# Antibody Fv variants against a Micrococcaceae glutaredoxin family protein

The target is a glutaredoxin family protein from Micrococcaceae.

Target sequence: MATPLIELLTKPGCHLCEAARETTGQVAGSYGLTYTEINVEEHPDLLERHRTEIPVLRVDGEVKDFWQVNAKRLAKIIEKKLAE

Starting Fv, numbered sequentially along each chain: VH: EVQLVESGGGLVQPGGSLRLSCAASGFTFSDYFMNWVRQAPGKGLEWVGEILNKALSYTTHYAESVKGRFTISRDDSKNSLYLQMNSLKTEDTAVYYCARGLSDGAYYNDDDDDESPWGQGTTVTVSS VL: DIVMTQTPLSLSVTPGQPASISCKSSQSSPEYSLDTFLNWVLQKPGQSPQRLIYEASDRVSGVPDRFSGSGSGTDFTLKISRVEAEDVGVYYCMQSRPDITFGQGTKLEIK

Predicted structure:
Amino acid sequence: MATPLIELLTKPGCHLCEAARETTGQVAGSYGLTYTEINVEEHPDLLERHRTEIPVLRVDGEVKDFWQVNAKRLAKIIEKKLAE
Amino acid sequence: EVQLVESGGGLVQPGGSLRLSCAASGFTFSDYFMNWVRQAPGKGLEWVGEILNKALSYTTHYAESVKGRFTISRDDSKNSLYLQMNSLKTEDTAVYYCARGLSDGAYYNDDDDDESPWGQGTTVTVSS
Amino acid sequence: DIVMTQTPLSLSVTPGQPASISCKSSQSSPEYSLDTFLNWVLQKPGQSPQRLIYEASDRVSGVPDRFSGSGSGTDFTLKISRVEAEDVGVYYCMQSRPDITFGQGTKLEIK
């Protein structure tokens, strides 16, 4: 059983990011997990790759969603990872 | 019962314009991303564009083949999706479908979010 | 632009026998796994398209379990374990994000 690494890539002034934070936090929290927020403006490589997709949801380093976090999809991803 | 009904297809000359409508019922239309997909005679499916919901500022995206000529809009108070087609070309001849939520990441608060409802299509013929 | 390549483009199958359809995406981003965004769509003769598989391997409610999806990265497969007459039509793979892109389609016929 492996604990998934849940990351949300955001930037300052991103009004789509607040809804993504709320959904990610609520879903991860229901499994006793947290997520890590990464400010892409502190990471030029991430900003270059993801500028038009922010916010970006990553799980174990793989992009799973962007602009918006689908709660049902994230829950299924977490459950699958925990069952491994 | 979820329904999508397209209308507004017809015969038009190259360079002309046409406006398609899609009437939605049986679901909370305002929650969903909506799409236009077309199928030329004897050919496969081609995505035309999408429009997001209010939470995402009704942002639109278009296939490169139609960008600058087609405009997608919606009226959530009328449960309606629209496709304005300008500068039409013969290669735009196709059956045009509206489709709900081709991306499952766009669905909210719906027990049927793995469903993929499509309309019956409306035919656009661009010919001189 | 992303291109979705299906093989074969046409498939003729004896009823009761298996069928397999391959889909390859030109998406090459090292961070993206298309198994979240990969779908299979069926268009039966004279009908509108319908989704069969989402997230590479999850069946839509009501789709028979003889349909299974698999794959990862950029290479995906739809399998039908025992083809039935009602399975005839054109099968498309579709990437749902970031842009929606369809494969060319695979026509399945009964021989």
């Amino acid at each position: 059983m492996a604990t998934p690494l849940i990351e949300l890539l955001t930037k300052p002034g991103c009004h789509l990011c607040e809804a993504a934070r709320e959904t990610t936090g609520q879903v991860a929290g229901s499994y006793g997990l947290t997520y890590t927020e990464i400010n892409v403006e502190e990471h030029p490589d991430l900003l270059e790759r993801h500028r038009t997709e922010i916010p970006v949801l990553r799980v174990d380093g793989e992009v799973k969603d962007f602009w918006q976090v689908n709660a049902k999809r994230l829950a299924k991803i977490i459950e699958k990872k925990l069952a491994e | 019962e979820v329904q999508l009904v397209e209308s507004g297809g017809g015969l038009v000359q190259p360079g002309g314009s046409l406006r398609l409508s899609c009437a939605a019922s049986g679901f909370t239309f305002s929650d969903y991303f909506m799409n236009w997909v077309r199928q030329a005679p004897g050919k496969g499916l081609e995505w035309v564009g999408e429009i997001l919901n209010k939470a995402l500022s009704y942002t639109t995206h278009y296939a490169e083949s139609v960008k600058g000529r087609f405009t997608i809009s919606r009226d959530d108070s009328k449960n309606s999706l629209y496709l304005q087609m300008n500068s039409l070309k013969t290669e735009d001849t196709a059956v045009y479908y509206c489709a709900r939520g081709l991306s499952d990441g766009a669905y909210y608060n719906d027990d049927d979010d793995d469903e993929s409802p499509w309309g019956q299509g409306t035919t656009v013929t661009v010919s001189s | 632009d992303i291109v979705m390549t299906q093989t074969p483009l046409s498939l003729s199958v004896t009823p009761g026998q298996p069928a397999s359809i391959s889909c390859k995406s030109s998406q090459s981003s090292p961070e993206y796994s298309l198994d979240t965004f990969l779908n299979w769509v069926l268009q039966k003769p004279g009908q509108s398209p319908q989704r069969l598989i989402y997230e590479a391997s999850d069946r839509v409610s009501g789709v028979p379990d003889r349909f299974s999806g698999s794959g990862s990265g950029t290479d995906f497969t739809l399998k039908i374990s025992r083809v039935e007459a009602e399975d005839v039509g054109v099968y498309y793979c579709m990437q749902s994000r970031p842009d929606i892109t369809f494969g060319q389609g695979t026509k399945l016929e009964i021989k």

Every structure and outcome here is a model's prediction, and none comes from an experiment.

## Step 1: VH Gly105 to Asn

Carrying VH Gly105 to Asn, the Fv is predicted to bind no differently from the running best, which for now is the starting design.

This CDR-H3 glycine only grazes target Arg73. Asparagine also brushes target Asp65, Gln68 and Asn70, and VH Tyr108 settles against target Arg73. The new amide finds no steady hydrogen bond, which may be why it adds nothing. Glycine stays.

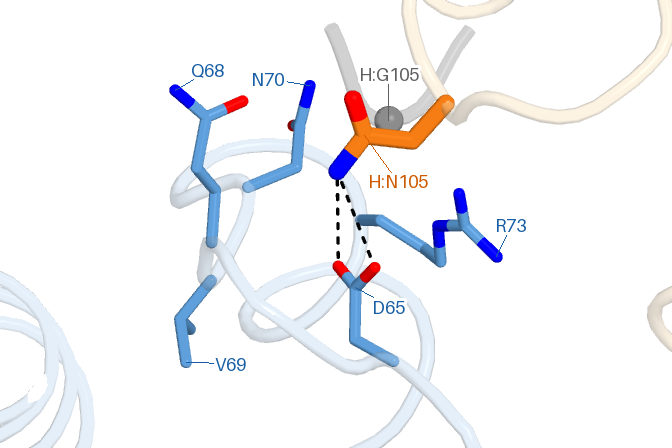
VH Gly105 to Asn, with the old residue in gray, the new one in orange, and target Asp65, Gln68, Asn70 and Arg73 in blue. Throughout, dashed lines are the polar contacts of just the one model drawn; some don't hold up in repeat predictions, and the text doesn't count them.

## Step 2: VH Ser103 to Tyr and VL Pro98 to Gly

The binder is altered by VH Ser103 to Tyr and VL Pro98 to Gly. Its predicted grip on the target tightens greatly.

In CDR-H3, serine has no lasting contact, whereas tyrosine reaches target Phe66. VL position 98, in CDR-L3, stays off the target either way. Its neighbour VL Arg97 gains a salt bridge to target Glu53, VL Thr36 hydrogen-bonds to the backbone of target Lys64, and VL Phe37 meets target Val63. Hydrogen bonds from VL Glu31 to target Val63 and from VL Tyr32 to target Glu53 are lost.

Aromatic packing and a more flexible CDR-L3 could both contribute, but their shares cannot be separated. Both changes enter the running best.

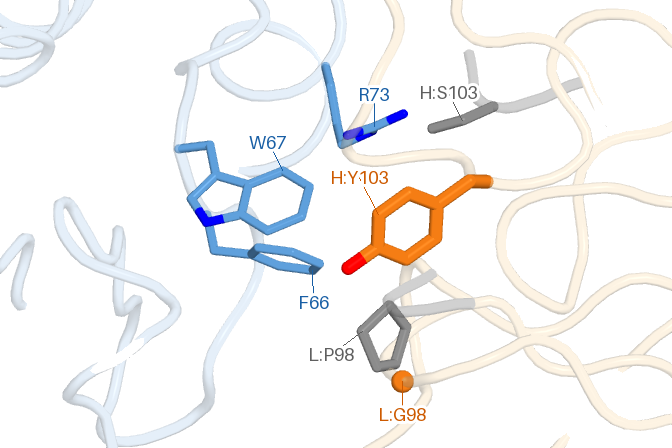
VH Ser103 to Tyr and VL Pro98 to Gly, with target Phe66, Trp67 and Arg73.

## Step 3: VL Thr36 to Tyr

By the model's reckoning, the VL Thr36 to Tyr variant is a far weaker binder than the running best.

This CDR-L1 threonine lies against target Lys64 and Arg73 and hydrogen-bonds to the lysine's backbone. Tyrosine touches target Lys64 and Ile77 but loses that bond, and the Fv shifts. The salt bridge from VL Asp35 to target Lys64 also breaks, and new hydrogen bonds from VH Tyr103 do not compensate. The ring is presumably too bulky so close to the target's strand. Threonine stays.

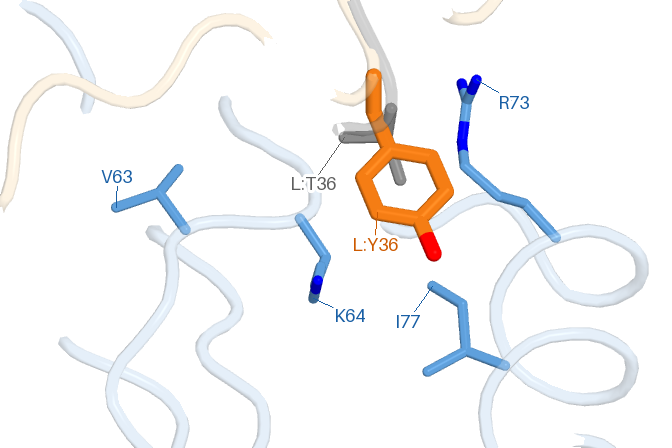
VL Thr36 to Tyr, with target Val63, Lys64, Arg73 and Ile77.

## Step 4: VL Arg97 to Leu

VL Arg97 to Leu against this target: a large predicted impairment.

The CDR-L3 arginine pairs with target Glu53 and rests on target Val63. Leucine, shorter and uncharged, merely skims target Phe66. CDR-L1 contacts change too: VL Glu31 and Tyr32 gain hydrogen bonds, while VL Asp35 and Thr36 lose their polar links to target Lys64. Arginine's reach and charge seem to help seat the whole light chain, and it is retained.

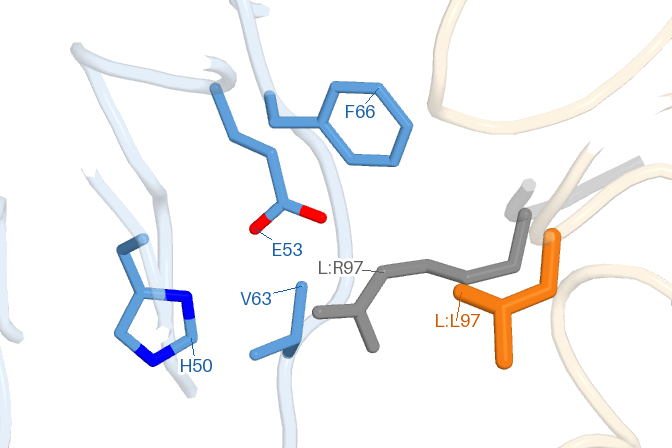
VL Arg97 to Leu, with target His50, Glu53, Val63 and Phe66.

## Step 5: VH Asp114 to Tyr

Carrying VH Asp114 to Tyr, the Fv is expected to be a stronger binder than the running best.

The aspartate belongs to an acidic stretch of CDR-H3 and makes no stable contact. Tyrosine touches target Asn70 and Arg73 only lightly, but the interface fills in elsewhere. VH Tyr103 hydrogen-bonds to the backbone of target Phe66, VH Ala106 meets target Gln68, and VL Glu31 leans on target Arg49. The benefit may therefore be indirect, through a better-seated loop. The change is carried forward.

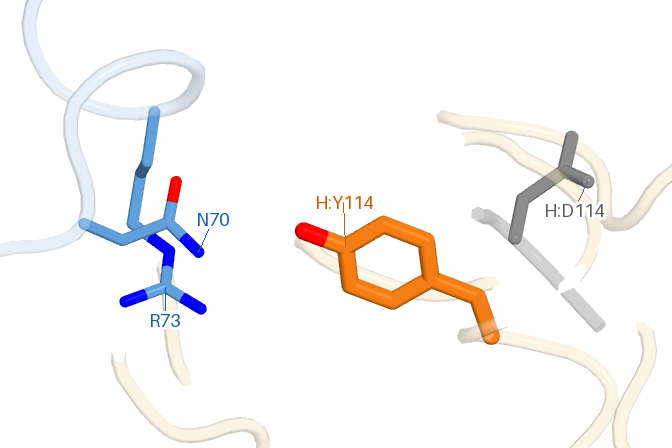
VH Asp114 to Tyr, with target Asn70 and Arg73.

## Step 6: VL Phe37 to Met

The binder is altered by VL Phe37 to Met. Its modelled grip loosens sharply.

This CDR-L1 ring covers target Val63, Lys64 and Phe66. Methionine keeps the last two but loses the valine. CDR-H3 suffers as well, as VH Tyr103 and Tyr108 lose hydrogen bonds and VH Ala106 loses its packing. A flexible hydrophobic chain apparently cannot replace a flat, rigid ring on this strand. Phenylalanine stays.

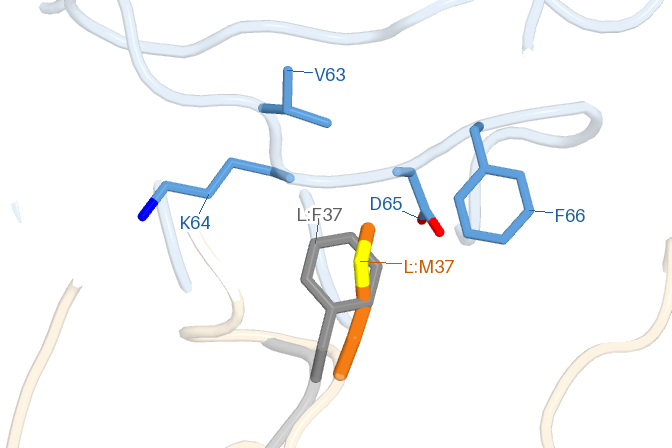
VL Phe37 to Met, with target Val63, Lys64, Asp65 and Phe66.

## Step 7: VL Pro30 to Glu

By the model's reckoning, the VL Pro30 to Glu variant binds about as well as the running best.

The CDR-L1 proline makes glancing contact with target Gly61 and Glu62. Glutamate grazes only the latter, and VL Phe37 picks up a contact with target Asp65. You might expect the two glutamates to repel, but at the rim the new one can probably turn toward solvent. Proline remains.

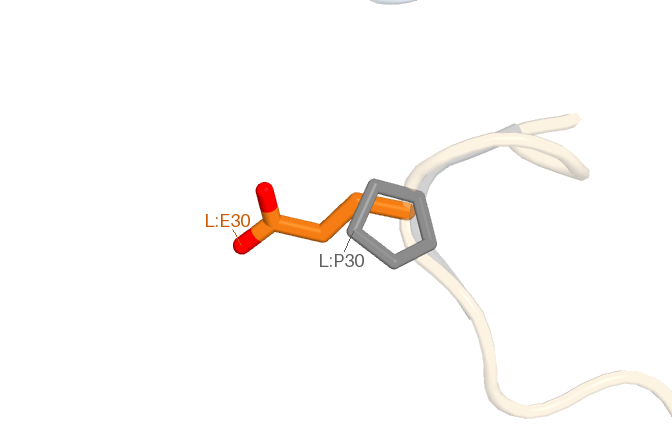
VL Pro30 to Glu, with no target residue near enough to be drawn.

## Step 8: VL Phe37 to Tyr

VL Phe37 to Tyr at this interface: a severe predicted impairment.

Phenylalanine sits on target Val63, Lys64 and Phe66, but with tyrosine the model cannot place the Fv reliably, so there are no new contacts to read. One plausible inference is that the site has neither room nor a partner for the extra hydroxyl. The change is dropped.

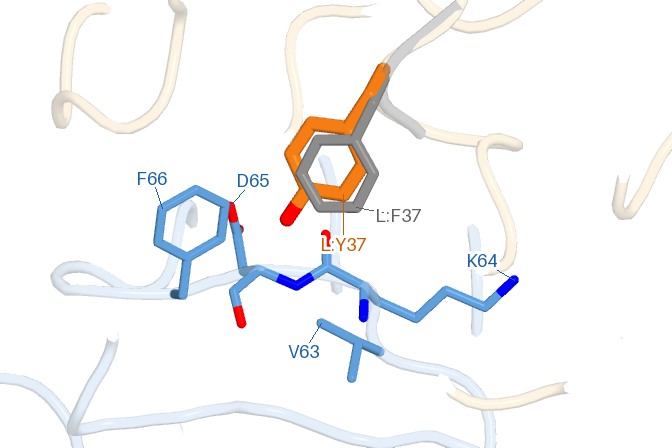
VL Phe37 to Tyr, with target residues Val63 through Phe66.

## Step 9: VL Asp35 to Asn and VL Asp58 to Glu

Carrying VL Asp35 to Asn and VL Asp58 to Glu, the Fv is expected to be a much weaker binder than the running best.

VL Asp35, in CDR-L1, sits near the like charge of target Glu62 but forms a salt bridge with target Lys64. Asparagine hydrogen-bonds to that glutamate and gives up the bridge. In CDR-L2, the longer VL Glu58 switches partner from target Lys76 to Lys80. VH Asp111 also loses its bridge to target Lys72, and VL Phe37 and Arg97 each lose some packing.

The disrupted charge pairs likely outweigh the relieved repulsion, though neither change can be blamed alone. Both aspartates stay.

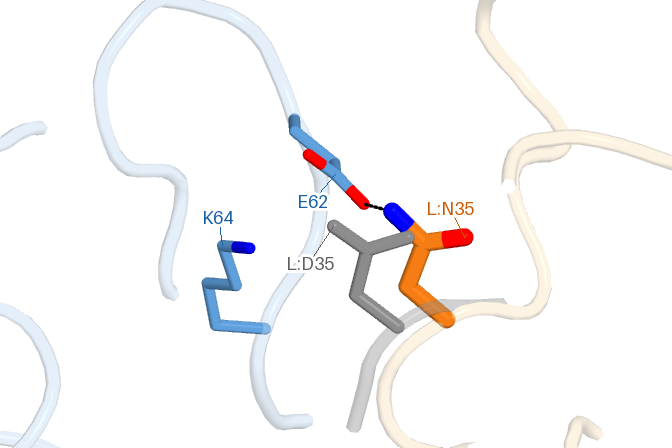
VL Asp35 to Asn, with target Glu62 and Lys64.

## Step 10: VH Leu56 to Val and VH Gly105 to Arg

The binder is altered by VH Leu56 to Val and VH Gly105 to Arg. Its predicted grip stays about as it was.

In CDR-H2, leucine spans target Leu16, Trp67 and Gln68, while the shorter valine reaches only the first. In CDR-H3, arginine lies against target Phe66, but backbone hydrogen bonds from VH positions 105 and 108 to target Asn70 disappear. Gains and losses may cancel, or both changes may matter little. Neither is kept.

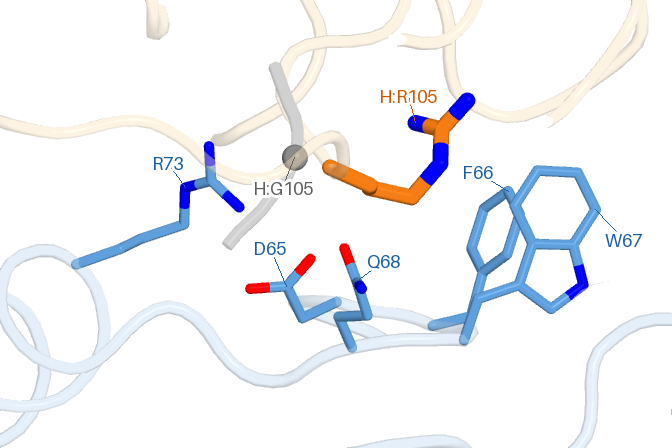
VH Gly105 to Arg, with target Asp65, Phe66, Trp67, Gln68 and Arg73.

## Step 11: VL Ile100 to Pro

By the model's reckoning, the VL Ile100 to Pro variant is a stronger binder than the running best.

Neither residue at this CDR-L3 position holds onto the target, and the only difference elsewhere is that VL Arg97 leaves target Phe66. The contacts do not explain the gain. Proline restricts the backbone and might steady the loop, but that is conjecture. The change joins the running best.

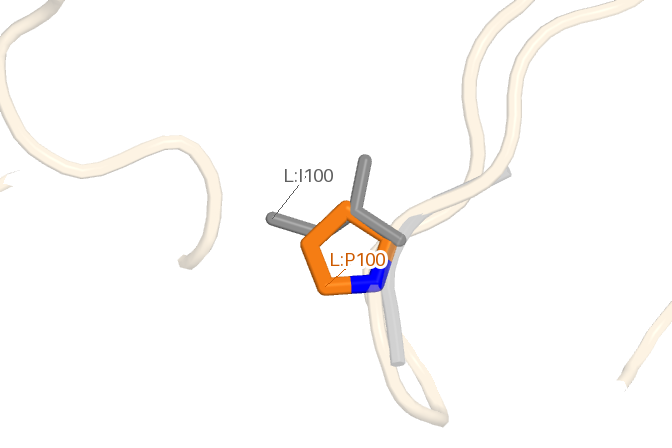
VL Ile100 to Pro, with no target residue close enough to show.

## Step 12: VH Ala106 to Ser

VH Ala106 to Ser against this target: a predicted wash.

The CDR-H3 alanine rests on target Gln68 and hydrogen-bonds to it through the backbone. Serine preserves both interactions and adds a side-chain hydrogen bond to the same residue. Such a bond often just replaces one to water, which could explain the lack of benefit. Alanine stays.

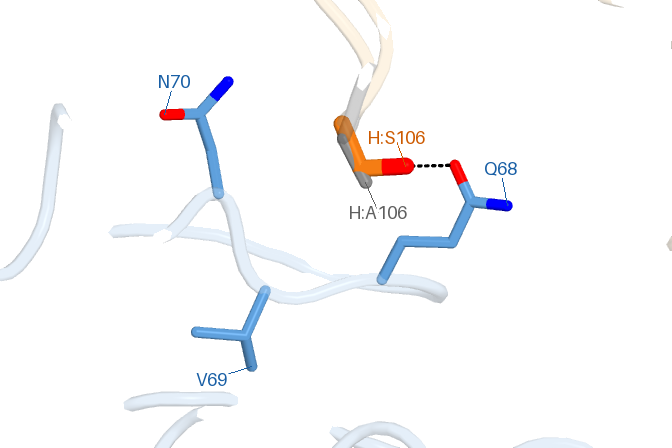
VH Ala106 to Ser, with target Gln68, Val69 and Asn70.

## Step 13: VH Ala106 to Leu and VL Tyr54 to Trp

Carrying VH Ala106 to Leu and VL Tyr54 to Trp, the Fv is predicted to be a weaker binder than the running best.

Leucine loses alanine's backbone hydrogen bond and only brushes target Gln68 and Asn70. VH Tyr108 loses its bond to that asparagine too. At VL position 54, in the framework, either ring just grazes target Lys76. The contacts suggest that leucine's bulk pushes CDR-H3 away, but a cost from tryptophan cannot be excluded. Both changes are dropped.

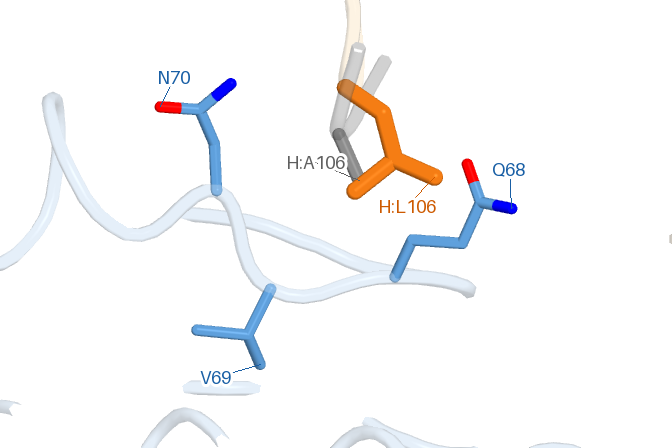
VH Ala106 to Leu, with target Gln68, Val69 and Asn70.

## Step 14: VL Phe37 to Leu

The binder is altered by VL Phe37 to Leu. Its computed grip becomes far looser.

Without the ring over target Val63, Lys64 and Phe66, no trustworthy binding arrangement emerges. Taken with methionine and tyrosine, this suggests that being hydrophobic or aromatic is not enough, and that the site favors phenylalanine's particular shape. The running best is unchanged.

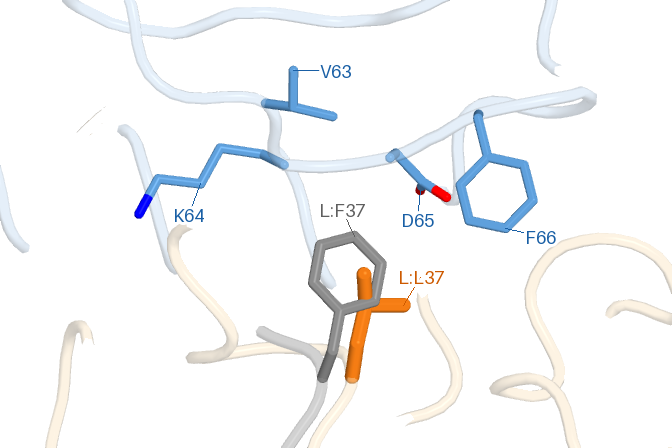
VL Phe37 to Leu, with target Val63, Lys64, Asp65 and Phe66.

## Step 15: VH Leu56 to Ile

By the model's reckoning, the VH Leu56 to Ile variant is about as good a binder as the running best.

Leucine now contacts target Leu16 and Trp67. Isoleucine keeps both and adds target Gln68. This hydrophobic patch seems indifferent to how the side chain branches, in keeping with the valine variant in step 10. Leucine stays.

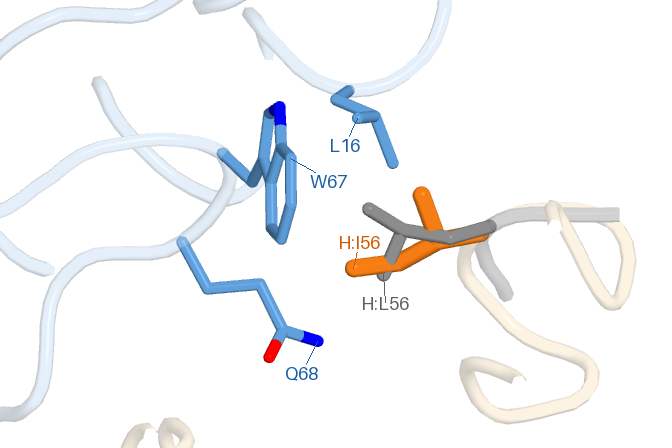
VH Leu56 to Ile, with target Leu16, Trp67 and Gln68.

## Step 16: VL Pro30 to Leu

VL Pro30 to Leu at this interface: a predicted impairment.

Proline now lies against target Glu62, and so does leucine, so the contacts offer no explanation. Lost rigidity alone is unlikely, since glutamate is tolerated in step 7. A larger nonpolar group may simply suit this polar edge poorly. Proline is retained.

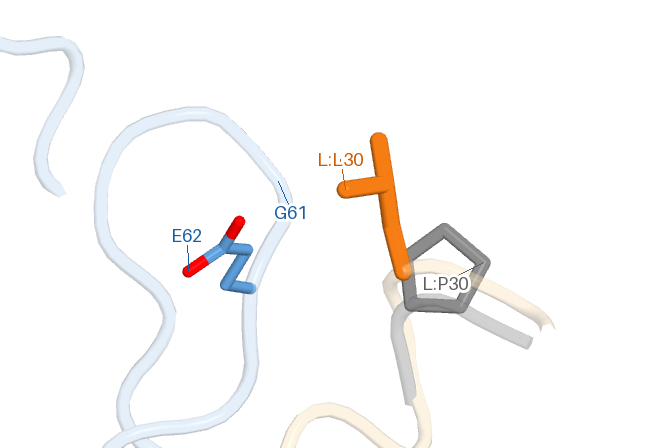
VL Pro30 to Leu, with target Gly61 and Glu62.

## The best design and what the target wants

The best variant carries VH Ser103 to Tyr, VH Asp114 to Tyr, VL Pro98 to Gly and VL Ile100 to Pro. It is predicted to bind far more strongly than the start, with a confidently modelled interface.

Final Fv: VH: EVQLVESGGGLVQPGGSLRLSCAASGFTFSDYFMNWVRQAPGKGLEWVGEILNKALSYTTHYAESVKGRFTISRDDSKNSLYLQMNSLKTEDTAVYYCARGLYDGAYYNDDDDYESPWGQGTTVTVSS VL: DIVMTQTPLSLSVTPGQPASISCKSSQSSPEYSLDTFLNWVLQKPGQSPQRLIYEASDRVSGVPDRFSGSGSGTDFTLKISRVEAEDVGVYYCMQSRGDPTFGQGTKLEIK

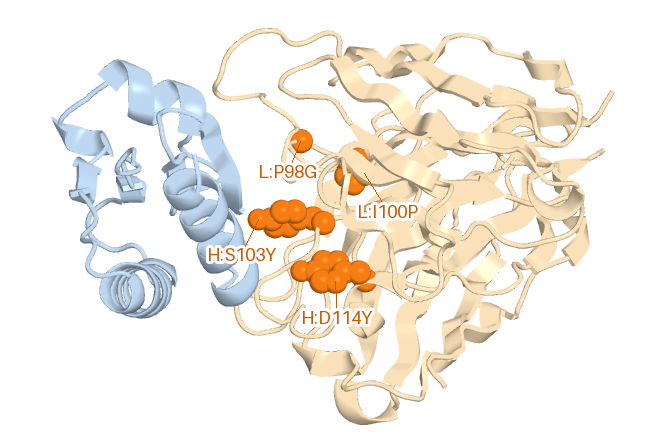
The whole final complex, with the target pale blue, the binder pale orange and side chains that differ from the start as orange spheres.

The predictions favor a close fit along target Val63 to Trp67. That means phenylalanine at VL 37 and a small hydrogen-bonding threonine at VL 36. VH Tyr103 adds aromatic packing and hydrogen bonds, while VH Phe33, Leu52, Leu56 and His61 gather around target Trp67, with leucine or isoleucine serving at VH 56.

Around that core, they favor complementary charges: VL Arg97 for target Glu53, and acids at VL 31, 35, 55 and 58 and VH 111 for target Arg49, Lys64, Arg73, Lys76 and Lys72, respectively. A small residue at VH 106 suits the backbone approach of CDR-H3 to target Gln68 and Asn70. VH Tyr114 and VL Pro100 are favored despite little or no direct contact.

They disfavor replacing VL Phe37 even conservatively, bulk at VL 36, leucine at VL 30 and possibly VH 106, and changes that break the salt bridges around the core.